Client: The target is a tautomerase: MPSLQLDLPLRMDLDTKRSLARQIGSVYAEVMEVRPEFITVSIHDLGPGGVWRCGPEDPEPAGLVMCDVRAGRPVATREILARRIVDVCVRICGLEERRLKVEFTQHSGDEMFHPQFGGFAPDWAPDAGQGAG
The starting binder is: NRERLEKRLDFYQYILEYAIVNFFADAVLADKSLKDAQKEYEKLKGKLTYKEILEMVEKTAKREPDYLGPDVDQIKRIIAKIEELEKALAQ

Co-folded model of the target and the binder:
């Protein structure tokens, strides 16, 4: 479940993508209190013309971040995560903040299967230590 | 109930130390690998308390205008959780 998909309107070399994945993962682990082993960051550096924001005028280049989180995360916590992700994307990718959007999907513990860690995970709850198991 | 508290303590210690290692990778080692940052942290582990490391984080966050490392208030909250768990286990 802890997964992020980044659709970005530029191309990046491997070292830049590794740095982006590390910093996004670090932010996610800190803010959501999740073991880094559960966090997957997918980077789709699609290049010019790969991602667009539609509007009443011609579409403009954009970036999209889809964040999969455990159901039950408070809105305030999700907002903190979104702001931190945007800051990382602005700094590493040079994207304008206004061109970025972060969207959340939420799933229960029986909607993520992680073979390395024994399959499905229990649902999130405050102070449950969700990343321990 | 002791076993549950011990697992929670281990978990929050792991989360905190992961944030610390990432802080070292970015702020101390100029964007070096987590492997190198872990080695640097291991040299300090046992010599510095979590609160002393928090002071390093605070100083860096104030000094750097584009600081992207761990949030000072979040680190304080995690340390507080660890201290609560340590106190509960000592009872």
């Amino acid at each position: 479940m802890p997964s992020l998909q980044l659709d970005l309107p530029l191309r990046m070399d491997l070292d830049t993508k590794r740095s982006l994945a590390r910093q996004i993962g670090s932010v996610y682990a800190e803010v959501m209190e999740v073991r880094p082993e559960f966090i997957t960051v997918s980077i789709h550096d699609l290049g010019p013309g790969g991602v667009w924001r539609c509007g009443p005028e011609d579409p403009e280049p954009a970036g999209l971040v889809m964040c999969d989180v455990r159901a039950g995360r408070p809105v305030a916590t999700r907002e903190i995560l979104a702001r931190r992700i945007v800051d990382v994307c602005v700094r590493i990718c040079g994207l304008e903040e206004r061109r970025l959007k972060v969207e959340f999907t939420q799933h229960s513990g029986d909607e993520m299967f992680h073979p390395q860690f024994g399959g499905f995970a229990p649902d999130w709850a405050p102070d449950a230590g969700q990343g321990a198991g | 109930n002791r076993e549950r508290l011990e697992k929670r303590l281990d978990f929050y210690q792991y989360i905190l130390e992961y944030a610390i290692v990432n802080f070292f990778a970015d702020a101390v080692l100029a964007d070096k690998s987590l492997k190198d940052a872990q080695k640097e942290y291991e040299k300090l582990k046992g010599k510095l308390t979590y609160k002393e490391i928090l002071e390093m984080v605070e100083k860096t966050a104030k000094r750097e205008p584009d600081y992207l490392g761990p949030d000072v208030d979040q680190i304080k909250r995690i340390i507080a959780k660890i201290e609560e768990l340590e106190k509960a286990l000592a009872q």

Consultant: Every verdict on binding here, like every structure, comes from prediction rather than measurement.

Client: The first trial combines Phe11Trp and Leu68Asp. Binder Phe11, on helix 1, rests against target Glu33, Arg35, Gly129 and Gly131, and Leu68, on helix 4, against target Asp87, Val88 and Arg91. Does the variant bind more tightly?

Consultant: No; predicted binding is weaker, so the starting design remains our template. The binder shifts, with Trp11 still against target Glu33 and Arg35, while Asp68 trades leucine's packing for a backbone hydrogen bond to target Gln23. That trade may be costly, but either mutation could be responsible.

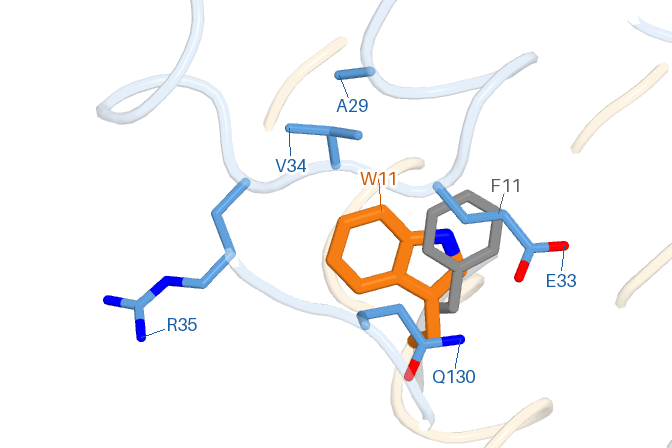
Phe11Trp, with the old binder overlaid on the new pose: old side chain gray, new one orange, and target residues, including Glu33 and Arg35, blue. Each close-up shows one of several predicted models, with close polar atoms joined by dashes; the text goes by what most predictions agree on, which may be fewer bonds.

Client: Do Phe11Arg and Asp71Leu make the binder stickier? Phe11 has those same contacts, and Asp71, on helix 4, hydrogen-bonds through its backbone to target Glu30.

Consultant: Yes, far stickier in the prediction, and this becomes the template. The binder repositions, with Arg11 forming a salt bridge to target Glu33 and Leu71 lying against target Gln23. Binder Arg8 also pairs with that glutamate. Positive charge probably suits this acidic spot, though the two mutations share the credit.

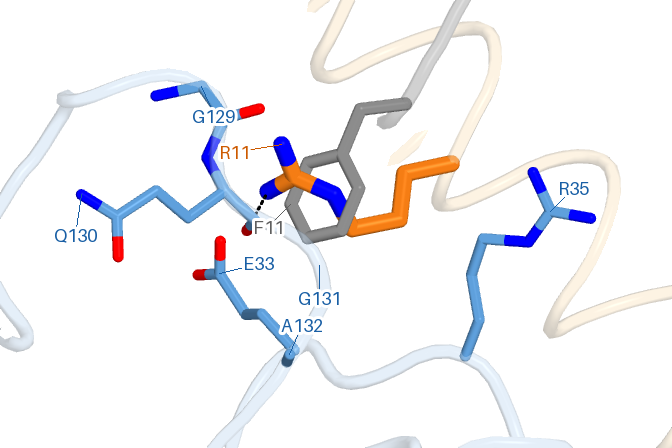
Phe11Arg with target Glu33, Arg35 and Gln130.

Client: Binder Ala19, on helix 1, just grazes target Ser26. Is binding lost with Ala19Leu?

Consultant: Yes, predicted binding declines sharply, and no reliable bound arrangement emerges. There may be room here only for a small side chain.

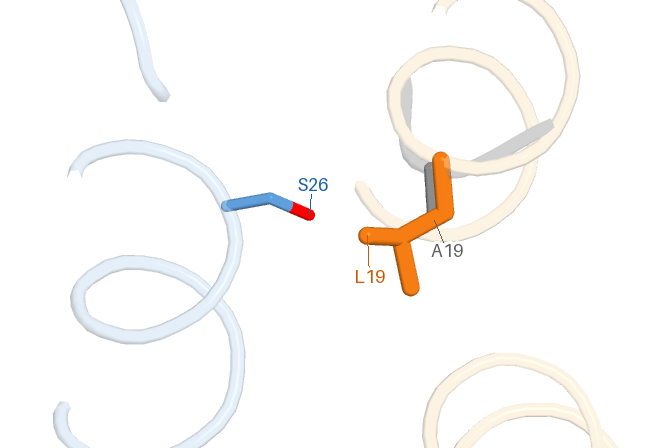
Ala19Leu overlaid on the template's pose, beside target Ser26.

Client: What happens to affinity with Ala19His plus Gln74Lys? Binder Gln74, on helix 4, hydrogen-bonds to target Glu30 and Ser26, the serine beside Ala19.

Consultant: Computed affinity falls steeply, and the binder cannot be placed with confidence. Crowding at 19, disrupted hydrogen bonds at 74, or both could explain it.

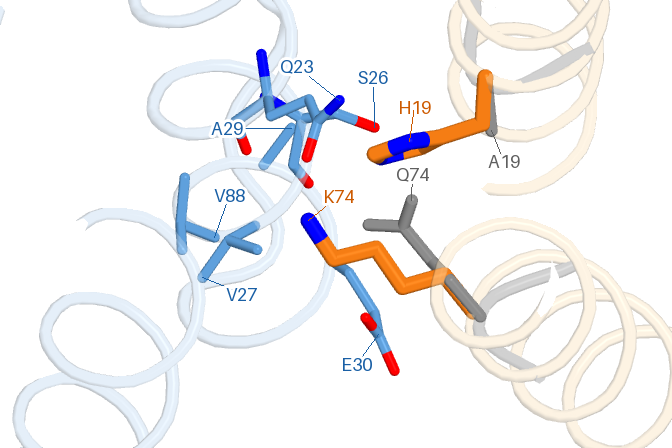
Gln74Lys and Ala19His overlaid on the template's pose, near target Ser26 and Glu30.

Client: Binder Leu29, on helix 1, touches target Asp15, and Pro70, on helix 4, touches target Arg91. Does a variant with Leu29Phe and Pro70Ile hold on more tightly?

Consultant: Seemingly not; its modelled grip loosens greatly. Both positions keep their partners, and Phe29 also reaches target Thr16 and Ser19, so the contacts don't explain the drop.

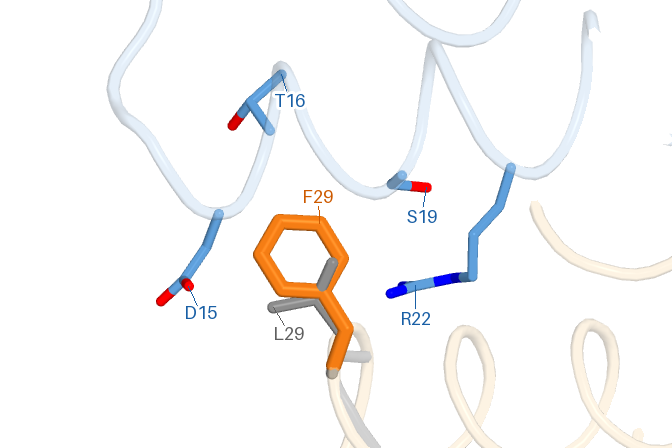
Leu29Phe with target Asp15, Thr16 and Ser19.

Client: Arg8Gln replaces the helix 1 arginine that forms a salt bridge with target Glu33. Is binding tightened or loosened?

Consultant: Loosened, by the look of the prediction. Gln8 still hydrogen-bonds to Glu33, and binder Asp10 gains a salt bridge to target Arg35, but these apparently cannot replace the original charge pair.

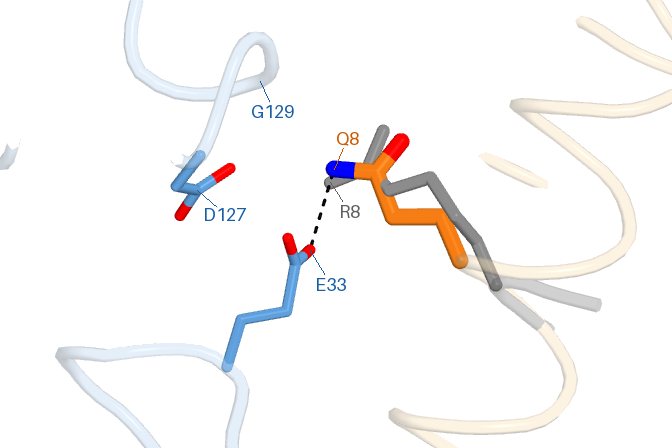
Arg8Gln with target Glu33, Asp127 and Gly129.

Client: Gln74Leu alone removes the binder amide bonded to target Ser26 and Glu30. Does it bind more tightly than the template?

Consultant: No; predicted binding is much weaker, with no dependable pose. Leucine's side chain cannot hydrogen-bond, which probably leaves those polar partners unsatisfied.

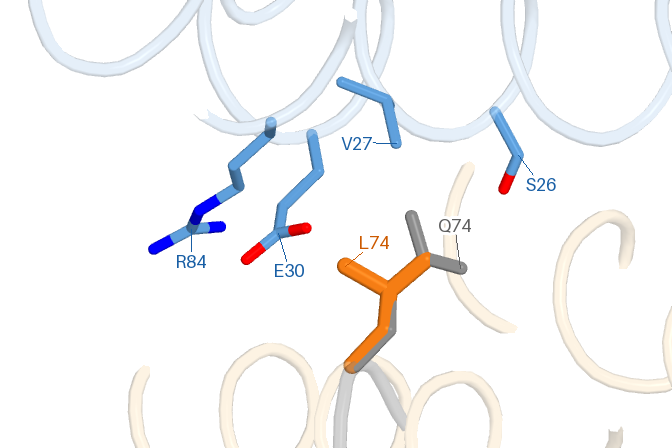
Gln74Leu overlaid on the template's pose, near target Ser26, Val27 and Glu30.

Client: Does Gln74Val, replacing the same hydrogen-bonding glutamine, make the binder stickier?

Consultant: No, it is predicted to be far less sticky, and its placement is again uncertain. With lysine, leucine and valine variants all faring poorly, the site seems to want glutamine's reach and its ability to both donate and accept hydrogen bonds.

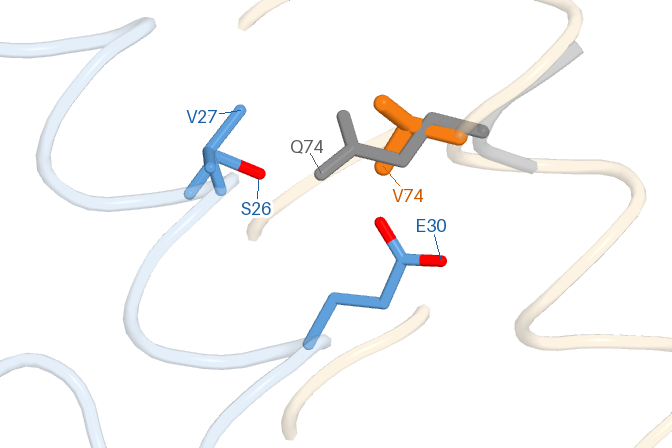
Gln74Val overlaid on the template's pose, near target Ser26, Val27 and Glu30.

Client: Is binding lost with Arg8Tyr and Tyr14Asp? Binder Arg8 pairs with target Glu33, while Tyr14, on helix 1, covers target Arg35, Pro36 and Glu37 and hydrogen-bonds to Glu37.

Consultant: Yes, modelled binding declines heavily. The binder moves, and Tyr8 hardly reaches Glu33. Asp14 forms a salt bridge with Arg35 but sits near the negative Glu37. Repulsion, lost ring packing and the missing arginine could each contribute.

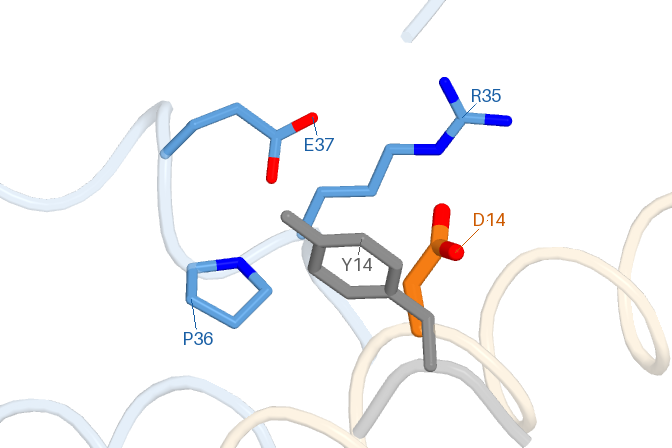
Tyr14Asp with target Arg35, Pro36 and Glu37.

Client: Binder Leu71 leans on target Gln23. What happens to affinity with Leu71Pro?

Consultant: Predicted affinity falls a long way. Pro71 touches target Arg91 instead, while binder Pro70 loses that contact and binder Leu29 leaves target Asp15. A second consecutive proline may reshape this part of helix 4.

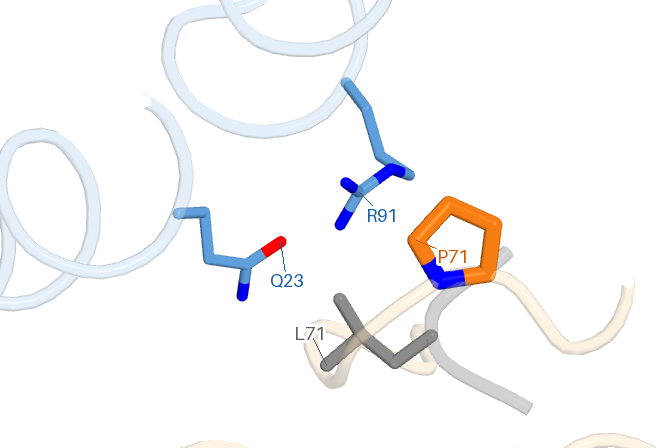
Leu71Pro with target Gln23 and Arg91.

Client: Does a variant with Arg4Lys and Tyr14Gln hold on more tightly? Binder Arg4, on helix 1, only brushes target Asp127, and Tyr14 spans target Arg35 to Glu37.

Consultant: Seemingly not; its computed grip loosens. Lys4 has no lasting target contact, and Gln14 only hydrogen-bonds to target Arg35. This again suggests that the ring's broad packing matters, although neither trial changes position 14 alone.

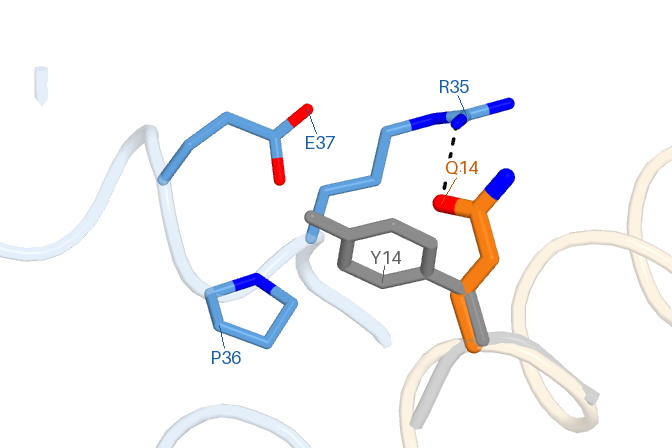
Tyr14Gln with target Arg35, Pro36 and Glu37.

Client: Binder Tyr67, on helix 4, hydrogen-bonds to target Ser19. With Tyr67Phe, is binding tightened or loosened?

Consultant: Tightened, according to the prediction, and the mutation joins the template. Phe67 loses that bond and only skims target Ser19, Gln23 and Arg91, while binder Arg8 gains packing against target Glu33. Perhaps the hydroxyl's bond did not repay the cost of shedding water, but the contacts give no clear explanation.

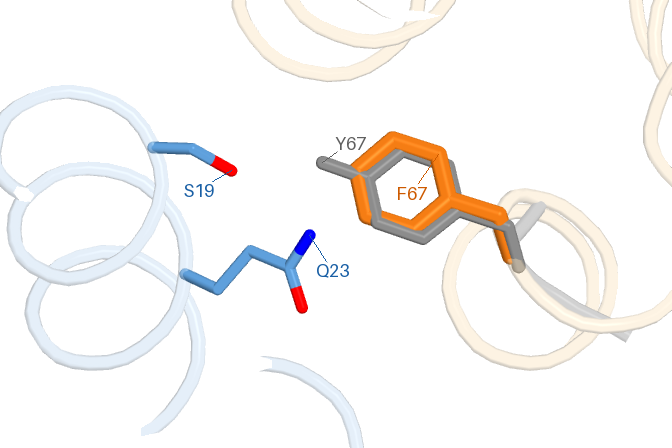
Tyr67Phe with target Ser19 and Gln23.

Client: Binder Tyr18, on helix 1, sits against target Ser26 and Pro36. Does the Tyr18Gln variant bind more tightly than the new template?

Consultant: No; binding is expected to be much weaker. Gln18 keeps Pro36 but loses Ser26, and binder Asn22 loses its hydrogen bond to target Arg22's backbone. The ring probably fills a space that glutamine cannot.

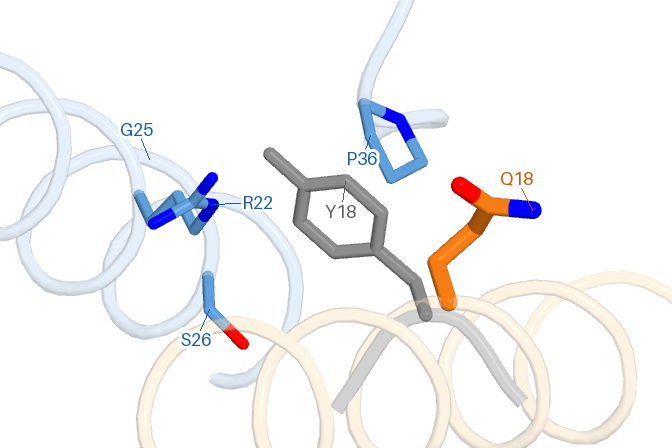
Tyr18Gln with target Arg22, Ser26 and Pro36.

Client: Binder Glu83, on helix 4, has no consistent target contact. Does Glu83Arg make the binder stickier?

Consultant: No, about equally sticky as modelled, so the template keeps Glu83. Binder Arg8 gains a salt bridge to target Asp127, but Arg83 stays clear of the interface, which is probably why reversing the charge matters little.

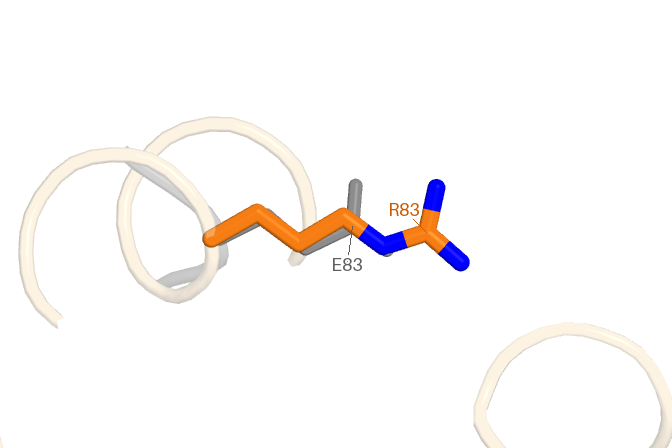
Glu83Arg, with no target residue near enough to draw.

Client: Binder Asn22, on helix 1, hydrogen-bonds to target Ser26 and the backbone of target Arg22. Is binding lost with Asn22Arg?

Consultant: Yes, predicted binding declines steeply. The new arginine touches target Arg22, Gln23 and Ser26 and keeps the serine bond, but the backbone bond disappears. A long, positive side chain likely fits poorly beside the target's own arginine.

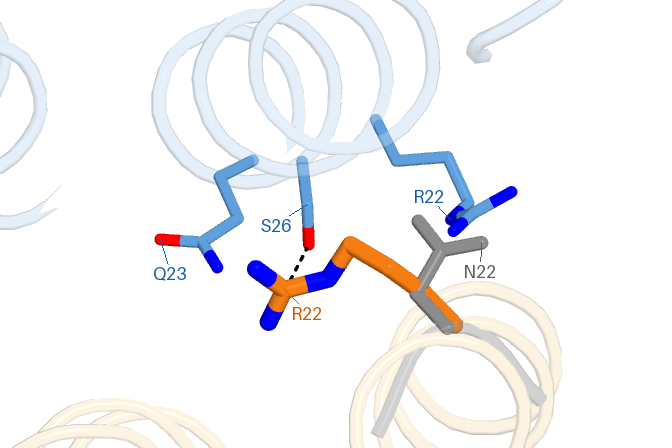
Binder Asn22Arg with target Arg22, Gln23 and Ser26.

Client: Binder Ile78, on helix 4, rests on target Glu30. What happens to affinity with Ile78Tyr?

Consultant: Computed affinity falls sharply, although Tyr78 adds hydrogen bonds to the backbones of target Ala29 and Glu30. Binder Arg8, Tyr12 and Arg77 each lose a contact, suggesting that the bulky ring disturbs the surrounding fit.

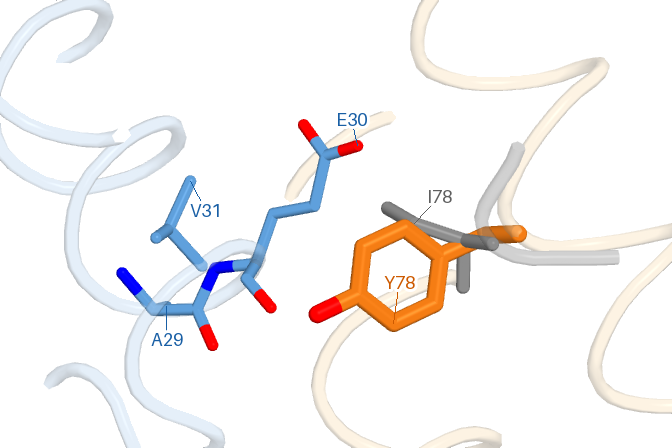
Ile78Tyr with target Ala29, Glu30 and Val31.

Client: Binder Arg11 now lies against target Glu33, Arg35 and Gln130 and hydrogen-bonds to Gly129's backbone; Leu71 touches target Gln23. Does a variant with Arg11Lys and Leu71Lys hold on more tightly?

Consultant: Seemingly not; its predicted grip is far looser. Lys11 contacts only Glu33, while Lys71 still meets Gln23. Lysine may lack arginine's breadth at 11, or charge may be unwelcome at 71; this trial cannot separate them.

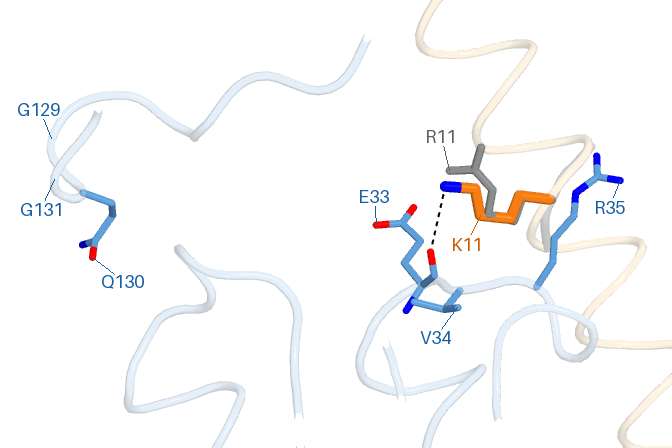
Arg11Lys with target Glu33, Arg35, Gly129 and Gln130.

Client: Binder Arg8 both packs against target Glu33 and pairs with its charge. With Arg8His, is binding tightened or loosened?

Consultant: Loosened, going by the model. His8 touches and hydrogen-bonds to Glu33 but makes no salt bridge. Histidine is mostly neutral, so, as with glutamine, the missing charge is the likely cost.

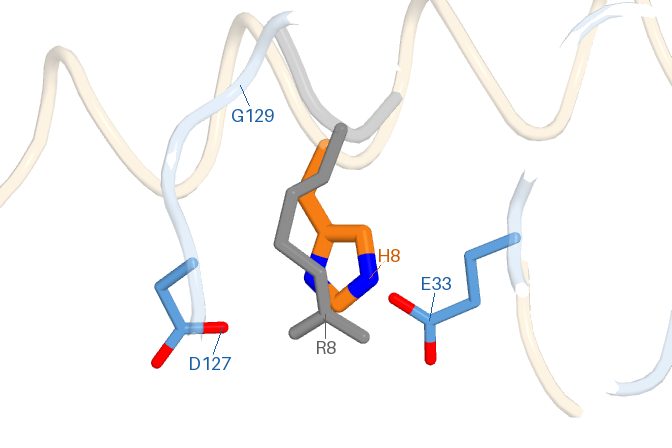
Arg8His with target Glu33, Asp127 and Gly129.

Client: Binder Tyr12, on helix 1, touches target Glu33 and hydrogen-bonds to target Glu30's backbone. Does the Tyr12Met variant bind more tightly than the template?

Consultant: Yes, it is predicted to bind more tightly, and the mutation is kept. Met12 gives up the hydrogen bond but stays against Glu33, and binder Arg11 gains a bond to that glutamate's backbone. Flexible methionine may let its neighbors settle more comfortably.

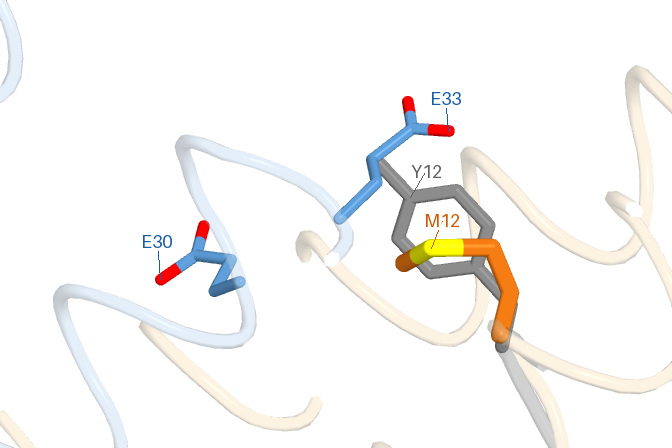
Tyr12Met with target Glu30 and Glu33.

Client: Which design is best overall?

Consultant: The one carrying Phe11Arg, Tyr12Met, Tyr67Phe and Asp71Leu. Its predicted binding is far better than the starting design's, and its interface is modelled with confidence. Its sequence is: NRERLEKRLDRMQYILEYAIVNFFADAVLADKSLKDAQKEYEKLKGKLTYKEILEMVEKTAKREPDFLGPLVDQIKRIIAKIEELEKALAQ

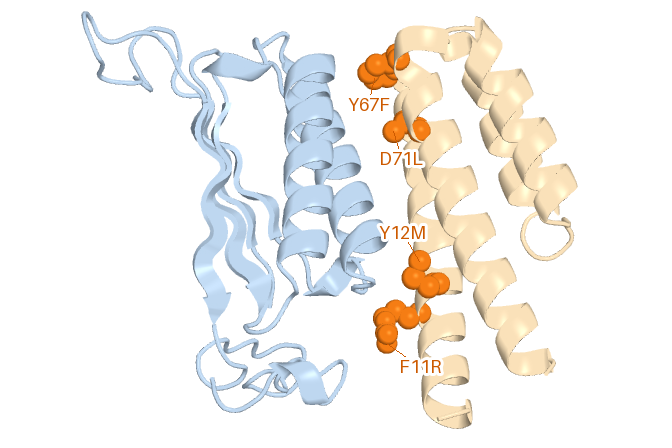
The whole final complex, with the target pale blue, the binder pale orange and side chains that differ from the start as orange spheres.

Client: So what does this target want from a binder?

Consultant: On binder helix 1, the predictions favor positive charge at 8, facing target Glu33, with methionine at 12 and probably arginine at 11. They favor aromatic rings near target Pro36, at 18 and probably 14, and a short amide at 22. Binder Ile15, against target Val34, and Asp26, paired with target Arg22, also line the interface, though neither is varied.

On helix 4, they favor glutamine at 74 for hydrogen bonds to target Ser26 and Glu30, moderately sized nonpolar residues at 78 and probably 71, and phenylalanine over tyrosine at 67.

They argue against bulk at 19 or 78, arginine at 22, proline at 71 and nonpolar side chains at 74. Hydrogen bonds alone are a poor guide: Tyr78 adds them and lowers predicted affinity, while Phe67 and Met12 give them up and raise it.